# Minibinder mutations against the SMC-Scp complex subunit ScpB

The target is the SMC-Scp complex subunit ScpB from Desulfurobacteriaceae.

Target sequence: MSSVKRAVEAAVFLSQEPVSEKVLSERLGFDIEEVKKSLEELLKEYSGRGIVLKKVAGGYRFFTAPDLSDTLRSFVEDRPVKLSRHLLEVLAIIAYHQPITKKDIARIRGQNPDGAIKSLLEKGLIEVAGRANTPGRPKLYRTTDAFLYHFGLNSIKELPEISLEEDLNEQS

Starting binder sequence: MSKKKKNKKKFRRLLLLVAFAIITLGPDDELDDIFDELLEIYSQYEDFVDTEKVKKIKKKFKKYIKKKLKK

All structures here are predicted, and the effect of each mutation comes from comparing modelled interfaces rather than from measurement.

Step 1. Y42W is predicted to be deleterious. In the starting design, Y42 on the binder's second helix lies against target L83 and hydrogen bonds to the backbone of target V81 and L83. Tryptophan loses these bonds and only grazes target V81, K82, L83 and H150. The larger ring, which has no hydroxyl, seems unable to settle against this loop, and a new contact between binder L16 and target L91 does not compensate. The starting design remains the running best.

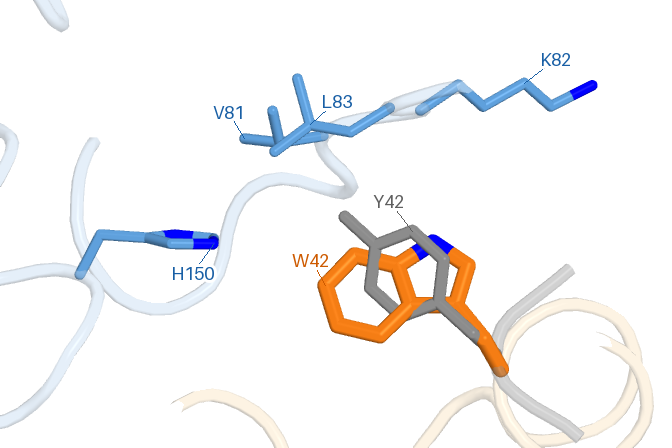
Y42W beside target V81, K82, L83 and H150, with the old side chain in gray, the new one in orange and the target's residues in blue. Dashes in these pictures mark polar contacts in a single prediction; the discussion ignores those that don't recur across predictions.

Step 2. F20Y is predicted to improve binding. On the binder's first helix, F20 rests against target Y96 and I162. Tyrosine keeps these contacts, reaches target A92 and H97, and forms a hydrogen bond with H97. Nearby, binder L16 picks up target L91 and binder A19 picks up target E89. The likely lesson is that a hydroxyl pays when the ring can keep its packing and a polar partner is within reach. F20Y is carried forward.

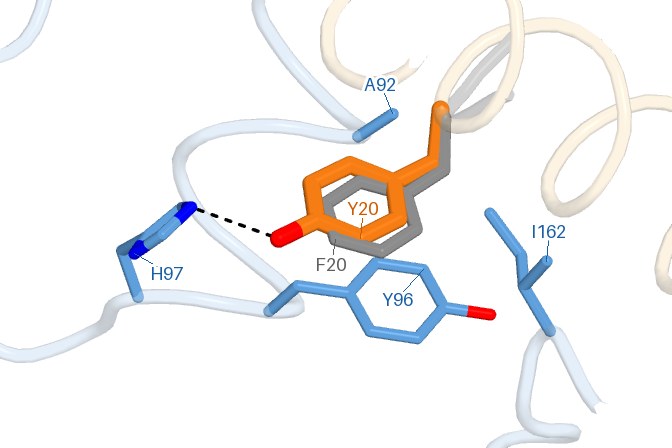
F20Y with target A92, Y96, H97 and I162.

Step 3. R12K ranks lower than the running best. Arginine and lysine at this first-helix position both hydrogen bond to the backbone of target H150 and lie against target H150 and F151. Elsewhere, binder A19 loses touch with target E89. The flat guanidinium group of arginine may suit the aromatic neighbors better, but the contacts do not clearly explain the drop. R12 stays.

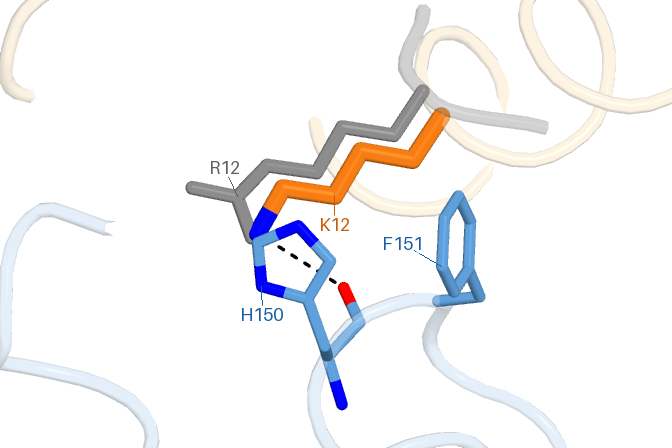
R12K with target H150 and F151.

Step 4. K9N is predicted to be neutral. Binder K9, early in the first helix, hydrogen bonds to the backbone of target Y149 and touches target F151 and G152, whereas the shorter asparagine reaches only G152. Binder R13 also loses its hold on target F151, and binder L16 leaves target L91. In exchange, binder Y42 gains a hydrogen bond to target H150 and binder E46 a salt bridge to target K82, although binder R12 now lies near that same positive charge. Gains and losses appear to cancel, and the mutation is not adopted.

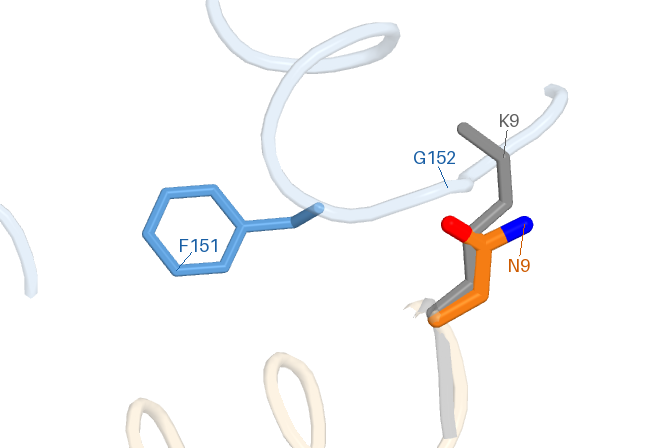
K9N with target F151 and G152, the old binder superposed on the new pose.

Step 5. K10E is predicted to impair binding. Neither side chain at this first-helix position makes a lasting contact with the target, so any effect is presumably indirect. Binder K9 and R13 both stop packing against target F151, and binder L16 loses target L91. A negative charge here may disturb how the helix sits, though the contacts do not show how. The running best is unchanged.

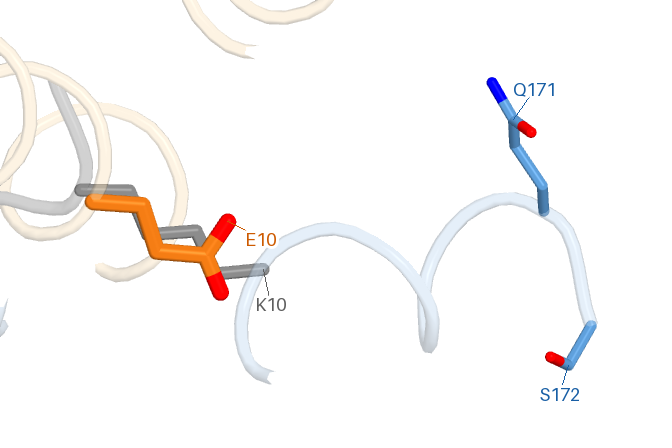
K10E with target Q171 and S172.

Step 6. Y20F+Y42M+L69F ranks far lower. The model cannot place this variant on the target with confidence, so only the old contacts are informative. Binder Y20 hydrogen bonds to target H97, binder Y42 hydrogen bonds along the target loop at K82 and L83, and L69 on the binder's third helix lies against target S163 and L164. Reverting position 20 gives up the gain of step 2, but the starting design binds in the model with F20, so the reversion alone is unlikely to explain the collapse. The blame cannot be divided further, and all three mutations are discarded.

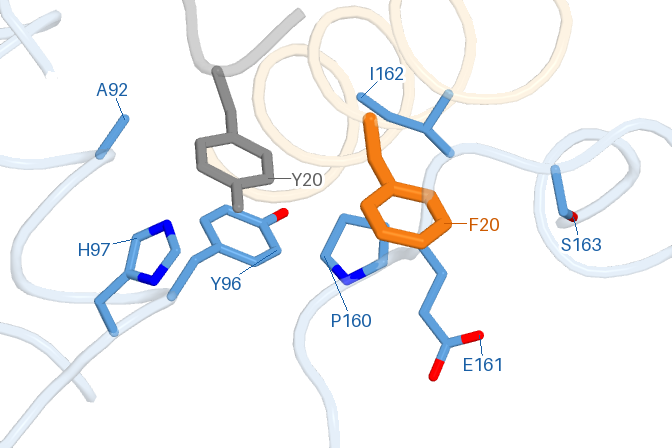
Y20F with target A92, Y96, H97 and P160 to S163, the variant superposed on the earlier design's pose.

Step 7. R13Q+I22A+I23A is predicted to be beneficial. All three positions are on the binder's first helix. Glutamine preserves the hydrogen bonds that R13 makes to the backbone of target F151 and G152 and still touches target L153, giving up only the packing against F151. Position 22 is marginal to the interface before and after, and A23 meets target E89 and I93 just as I23 does. Elsewhere, binder F35 gains target E89 and binder Y42 hydrogen bonds to target H150, while binder K9 loses target Y149 and F151, binder L16 loses target L91, and binder R12 comes near the like charge of target K82. Smaller side chains may let the helices seat more comfortably, but no single mutation can be credited. The triple mutant becomes the running best.

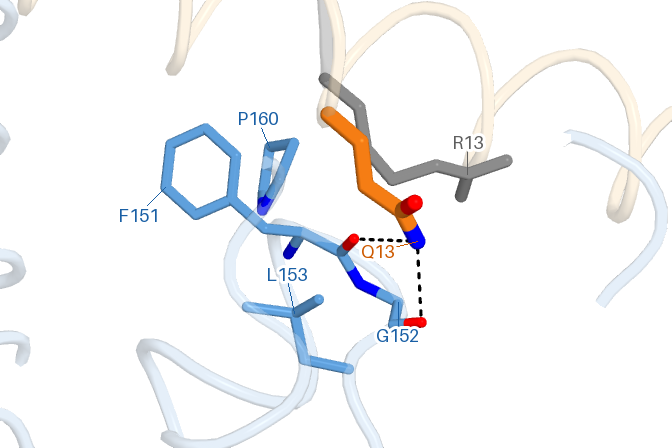
R13Q with target F151, G152, L153 and P160.

Step 8. L17I+F35W+E46Q ranks lower. On the binder's first helix, I17 keeps target P160 and I162 and trades target E161 for Y96 and L168. On the second helix, W35 still lies against target R85 and L88 and adds a hydrogen bond to target E89. In the binder loop that follows, E46 forms a salt bridge with target K82, but Q46 finds no regular partner. Binder R12 also loses its packing and a hydrogen bond with target H150. These losses plausibly outweigh the new contacts, although the mutations are not separated. None is kept.

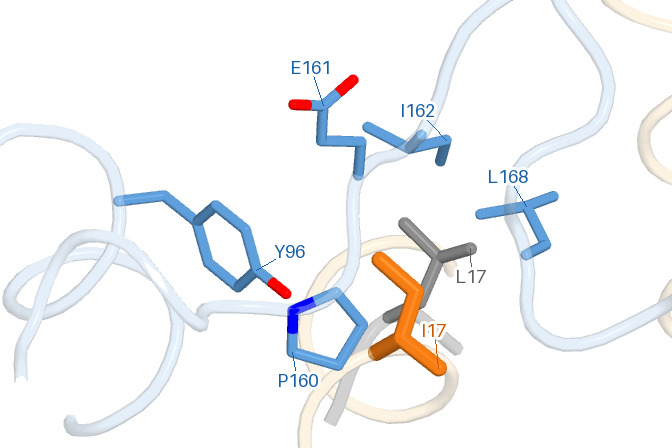
L17I with target Y96, P160, E161, I162 and L168.

Step 9. R12D+Y42F+K66H is predicted to be strongly deleterious. In the running best, binder R12 and Y42 both hydrogen bond to target H150. The short, acidic D12 retains only a contact with target F151. F42 still lies against target L83, L88 and H150, but makes none of the tyrosine's hydrogen bonds. On the binder's third helix, H66 only brushes target L164, which K66 packs against. The binder shifts, and its Q13 loses the bond to the backbone of target F151. Dismantling the polar network around target H150 is the probable cause, and the running best stands.

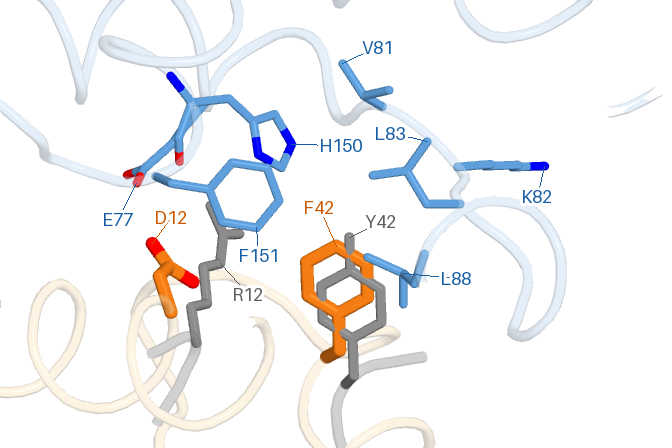
Y42F and R12D with target E77, V81, K82, L83, L88, H150 and F151.

Step 10. E46I is predicted to impair binding severely. It removes the salt bridge from the binder's loop to target K82, and no reliable binding arrangement emerges. Together with step 8, this suggests that the carboxylate matters. A branched, nonpolar side chain may also suit the loop poorly, so the lost charge need not be the whole explanation. E46 is retained.

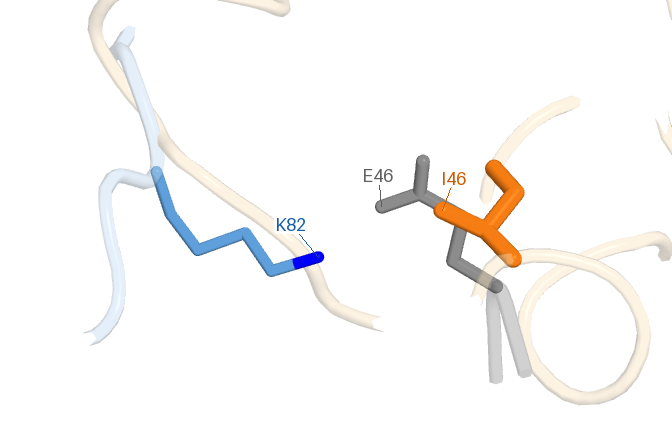
E46I with target K82, the variant superposed on the earlier design's pose.

Step 11. Q13M+A23V+Y42L ranks much lower. Methionine cannot reproduce the side-chain hydrogen bonding of binder Q13 to the backbone of target F151 and G152, and it lies against target L159 and P160 instead. Binder V23 adds target I108 to its contacts with E89 and I93. Binder L42 only skims target L83 and L88, with none of the tyrosine's hydrogen bonds. The binder moves, and its L17 loses target I162. The added nonpolar contacts appear to be a poor substitute for hydrogen bonds that fix the binder's position. The set is dropped.

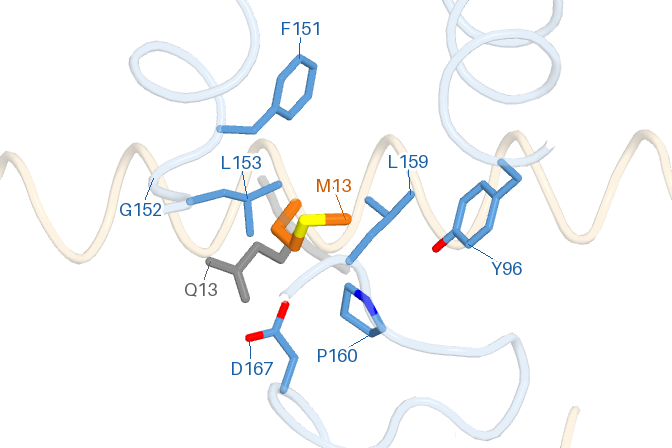
Q13M with target Y96, F151, G152, L153, L159, P160 and D167.

Step 12. L16K+A23R+L39Y is predicted to be highly deleterious. The resulting complex is too uncertain for new contacts to be read. In the running best, binder L16 sits against the nonpolar target residues A92, F147 and F151, binder A23 against target E89 and I93, and binder L39 against target R85. Lysine would put a charge into a hydrophobic patch, while arginine and tyrosine would add bulk where smaller residues already make contact. Any of these could be responsible, and none is carried forward.

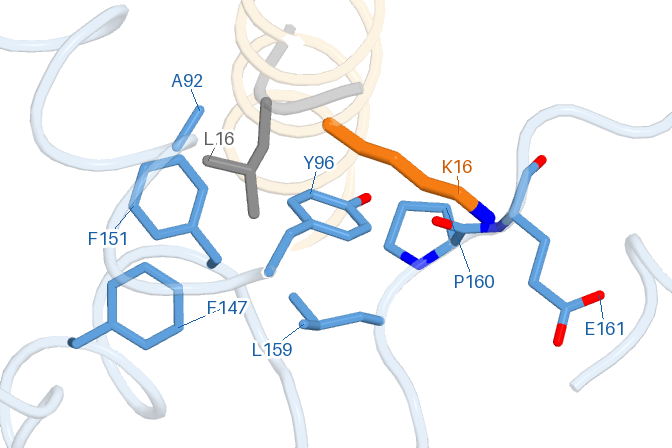
L16K with target A92, Y96, F147, F151, L159, P160 and E161, the variant superposed on the earlier design's pose.

Step 13. D36N ranks about level with the running best. On the binder's second helix, the salt bridge from D36 to target R85 becomes a hydrogen bond from N36, and binder F35 loses its contact with target L88. A neutral polar group seems sufficient here, perhaps because binder D32 still offers R85 a negative charge. With no gain, D36 stays.

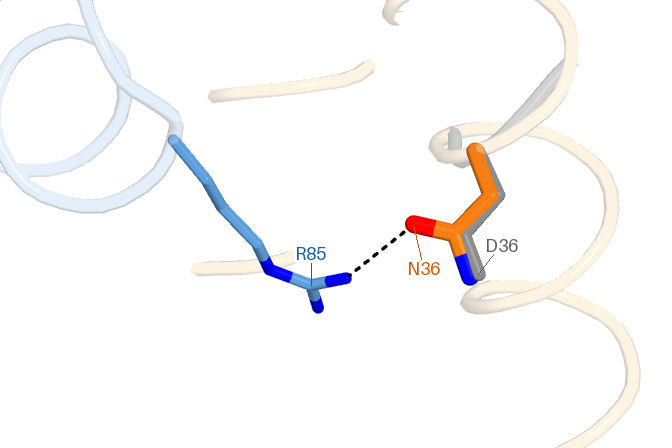
D36N with target R85, the old binder superposed on the new pose.

Step 14. K10F is predicted to leave binding essentially unchanged. Like lysine, phenylalanine makes no consistent contact with the target, although the adjacent binder K9 gains a hydrogen bond to the backbone of target G152. Since the positive charge can be removed without penalty in this design, the drop in step 5 more likely reflects the introduction of glutamate than the loss of lysine. K10F is not adopted.

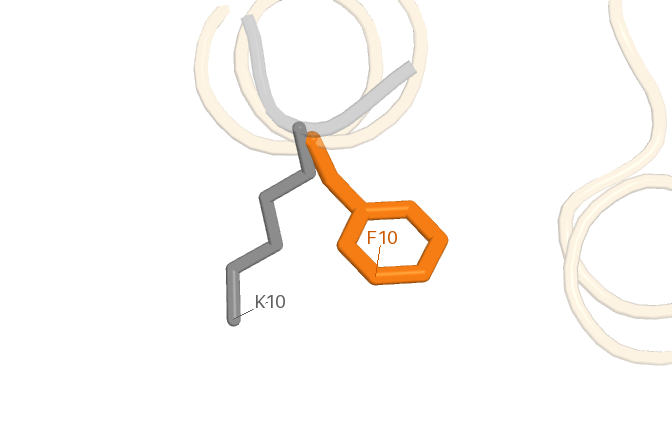
K10F, with the old binder superposed on the new pose and no target residue near enough to be shown.

Step 15. K9N, now made on a different running best, ranks higher. Both lysine and asparagine touch only target G152, so the contacts do not account for the gain. They do suggest why the cost may be smaller than in step 4. There, the mutation removed contacts with target Y149 and F151, whereas binder K9 has lacked these since step 7. The same mutation can thus fare differently once its neighbors change. K9N is carried forward.

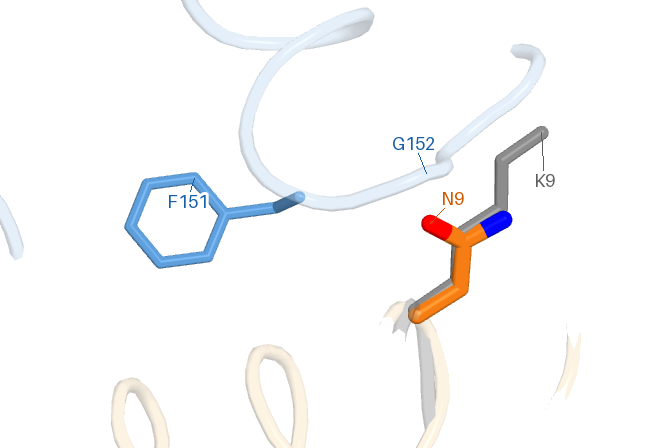
K9N with target F151 and G152, the old binder superposed on the new pose.

Step 16. K5I+D32N+F35L is predicted to weaken binding. Binder K5 only grazes target Y149, and I5 has no persistent contact. Binder N32 hydrogen bonds to and lies against target R85, but the salt bridge of D32 is gone. Binder L35 keeps target R85 while losing L88 and E89, which the phenylalanine ring covers. The binder shifts, and its Y42 detaches from target K82. A looser hold by the second helix is a reasonable explanation, though the individual effects are unresolved. The running best is kept.

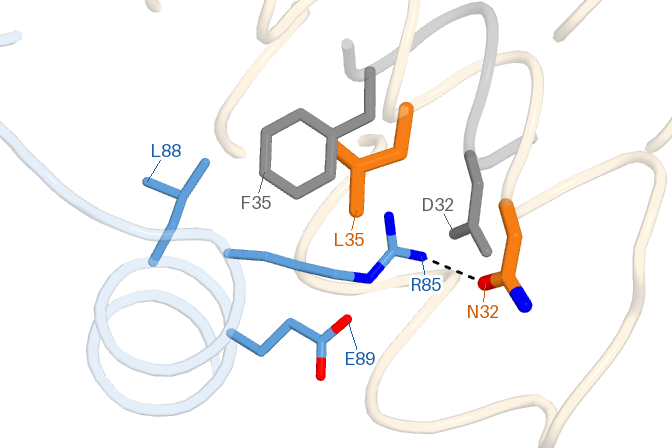
F35L and D32N with target R85, L88 and E89.

Step 17. A23N ranks lower. Asparagine keeps the alanine's contacts with target E89 and I93 and adds a hydrogen bond to target R109. Elsewhere, binder Q13 gains target P160 and binder F35 loses target L88. Placing a polar amide against target I93 may cost more than the new bond returns, so an extra hydrogen bond is no guarantee of a better design. A23 stays.

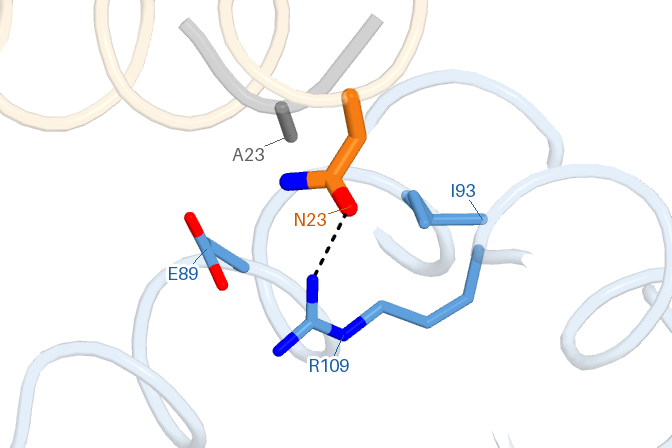
A23N with target E89, I93 and R109.

The best design overall is that of step 15, which carries K9N+R13Q+F20Y+I22A+I23A. It ranks far higher than the starting design, and its interface is predicted with confidence.

Final binder sequence: MSKKKKNKNKFRQLLLLVAYAAATLGPDDELDDIFDELLEIYSQYEDFVDTEKVKKIKKKFKKYIKKKLKK

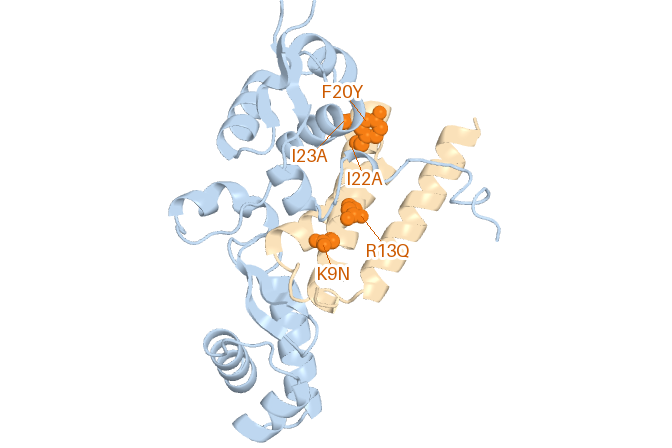
The whole final complex, with the target in pale blue, the binder in pale orange and the side chains that differ from the start as orange spheres.

For this target, the predictions favor a hydrophobic first helix held in place by well-positioned polar groups. Binder L15 and A19 cover target L88, binder L16 meets target A92, F147 and F151, and binder L17 lies along target P160 to I162. Position 20 does better with tyrosine than phenylalanine, adding a hydrogen bond to target H97. Along the target's H150 to G152 stretch, the preferred binder residues are arginine at 12, a hydrogen bond donor such as glutamine at 13 and, in the final context, asparagine at 9. Small alanines at 22 and 23 are favored as part of a set with Q13.

On the binder's second helix and the loop after it, the predictions favor tyrosine at 42 for target K82, L83 and H150, and glutamate at 46 for target K82. Around target R85, the best design uses binder D32, F35, D36 and L39, with asparagine tolerated at 36. The third helix adds packing from binder I65, K66 and L69 onto target I162 and L164.

The single mutations argue against tryptophan at binder position 42, lysine at 12, glutamate at 10, asparagine at 23 and isoleucine at 46. The combined mutations add less specific warnings against putting charge into the hydrophobic patch at 16 and against giving up the hydrogen bonding of positions 12, 13 and 42.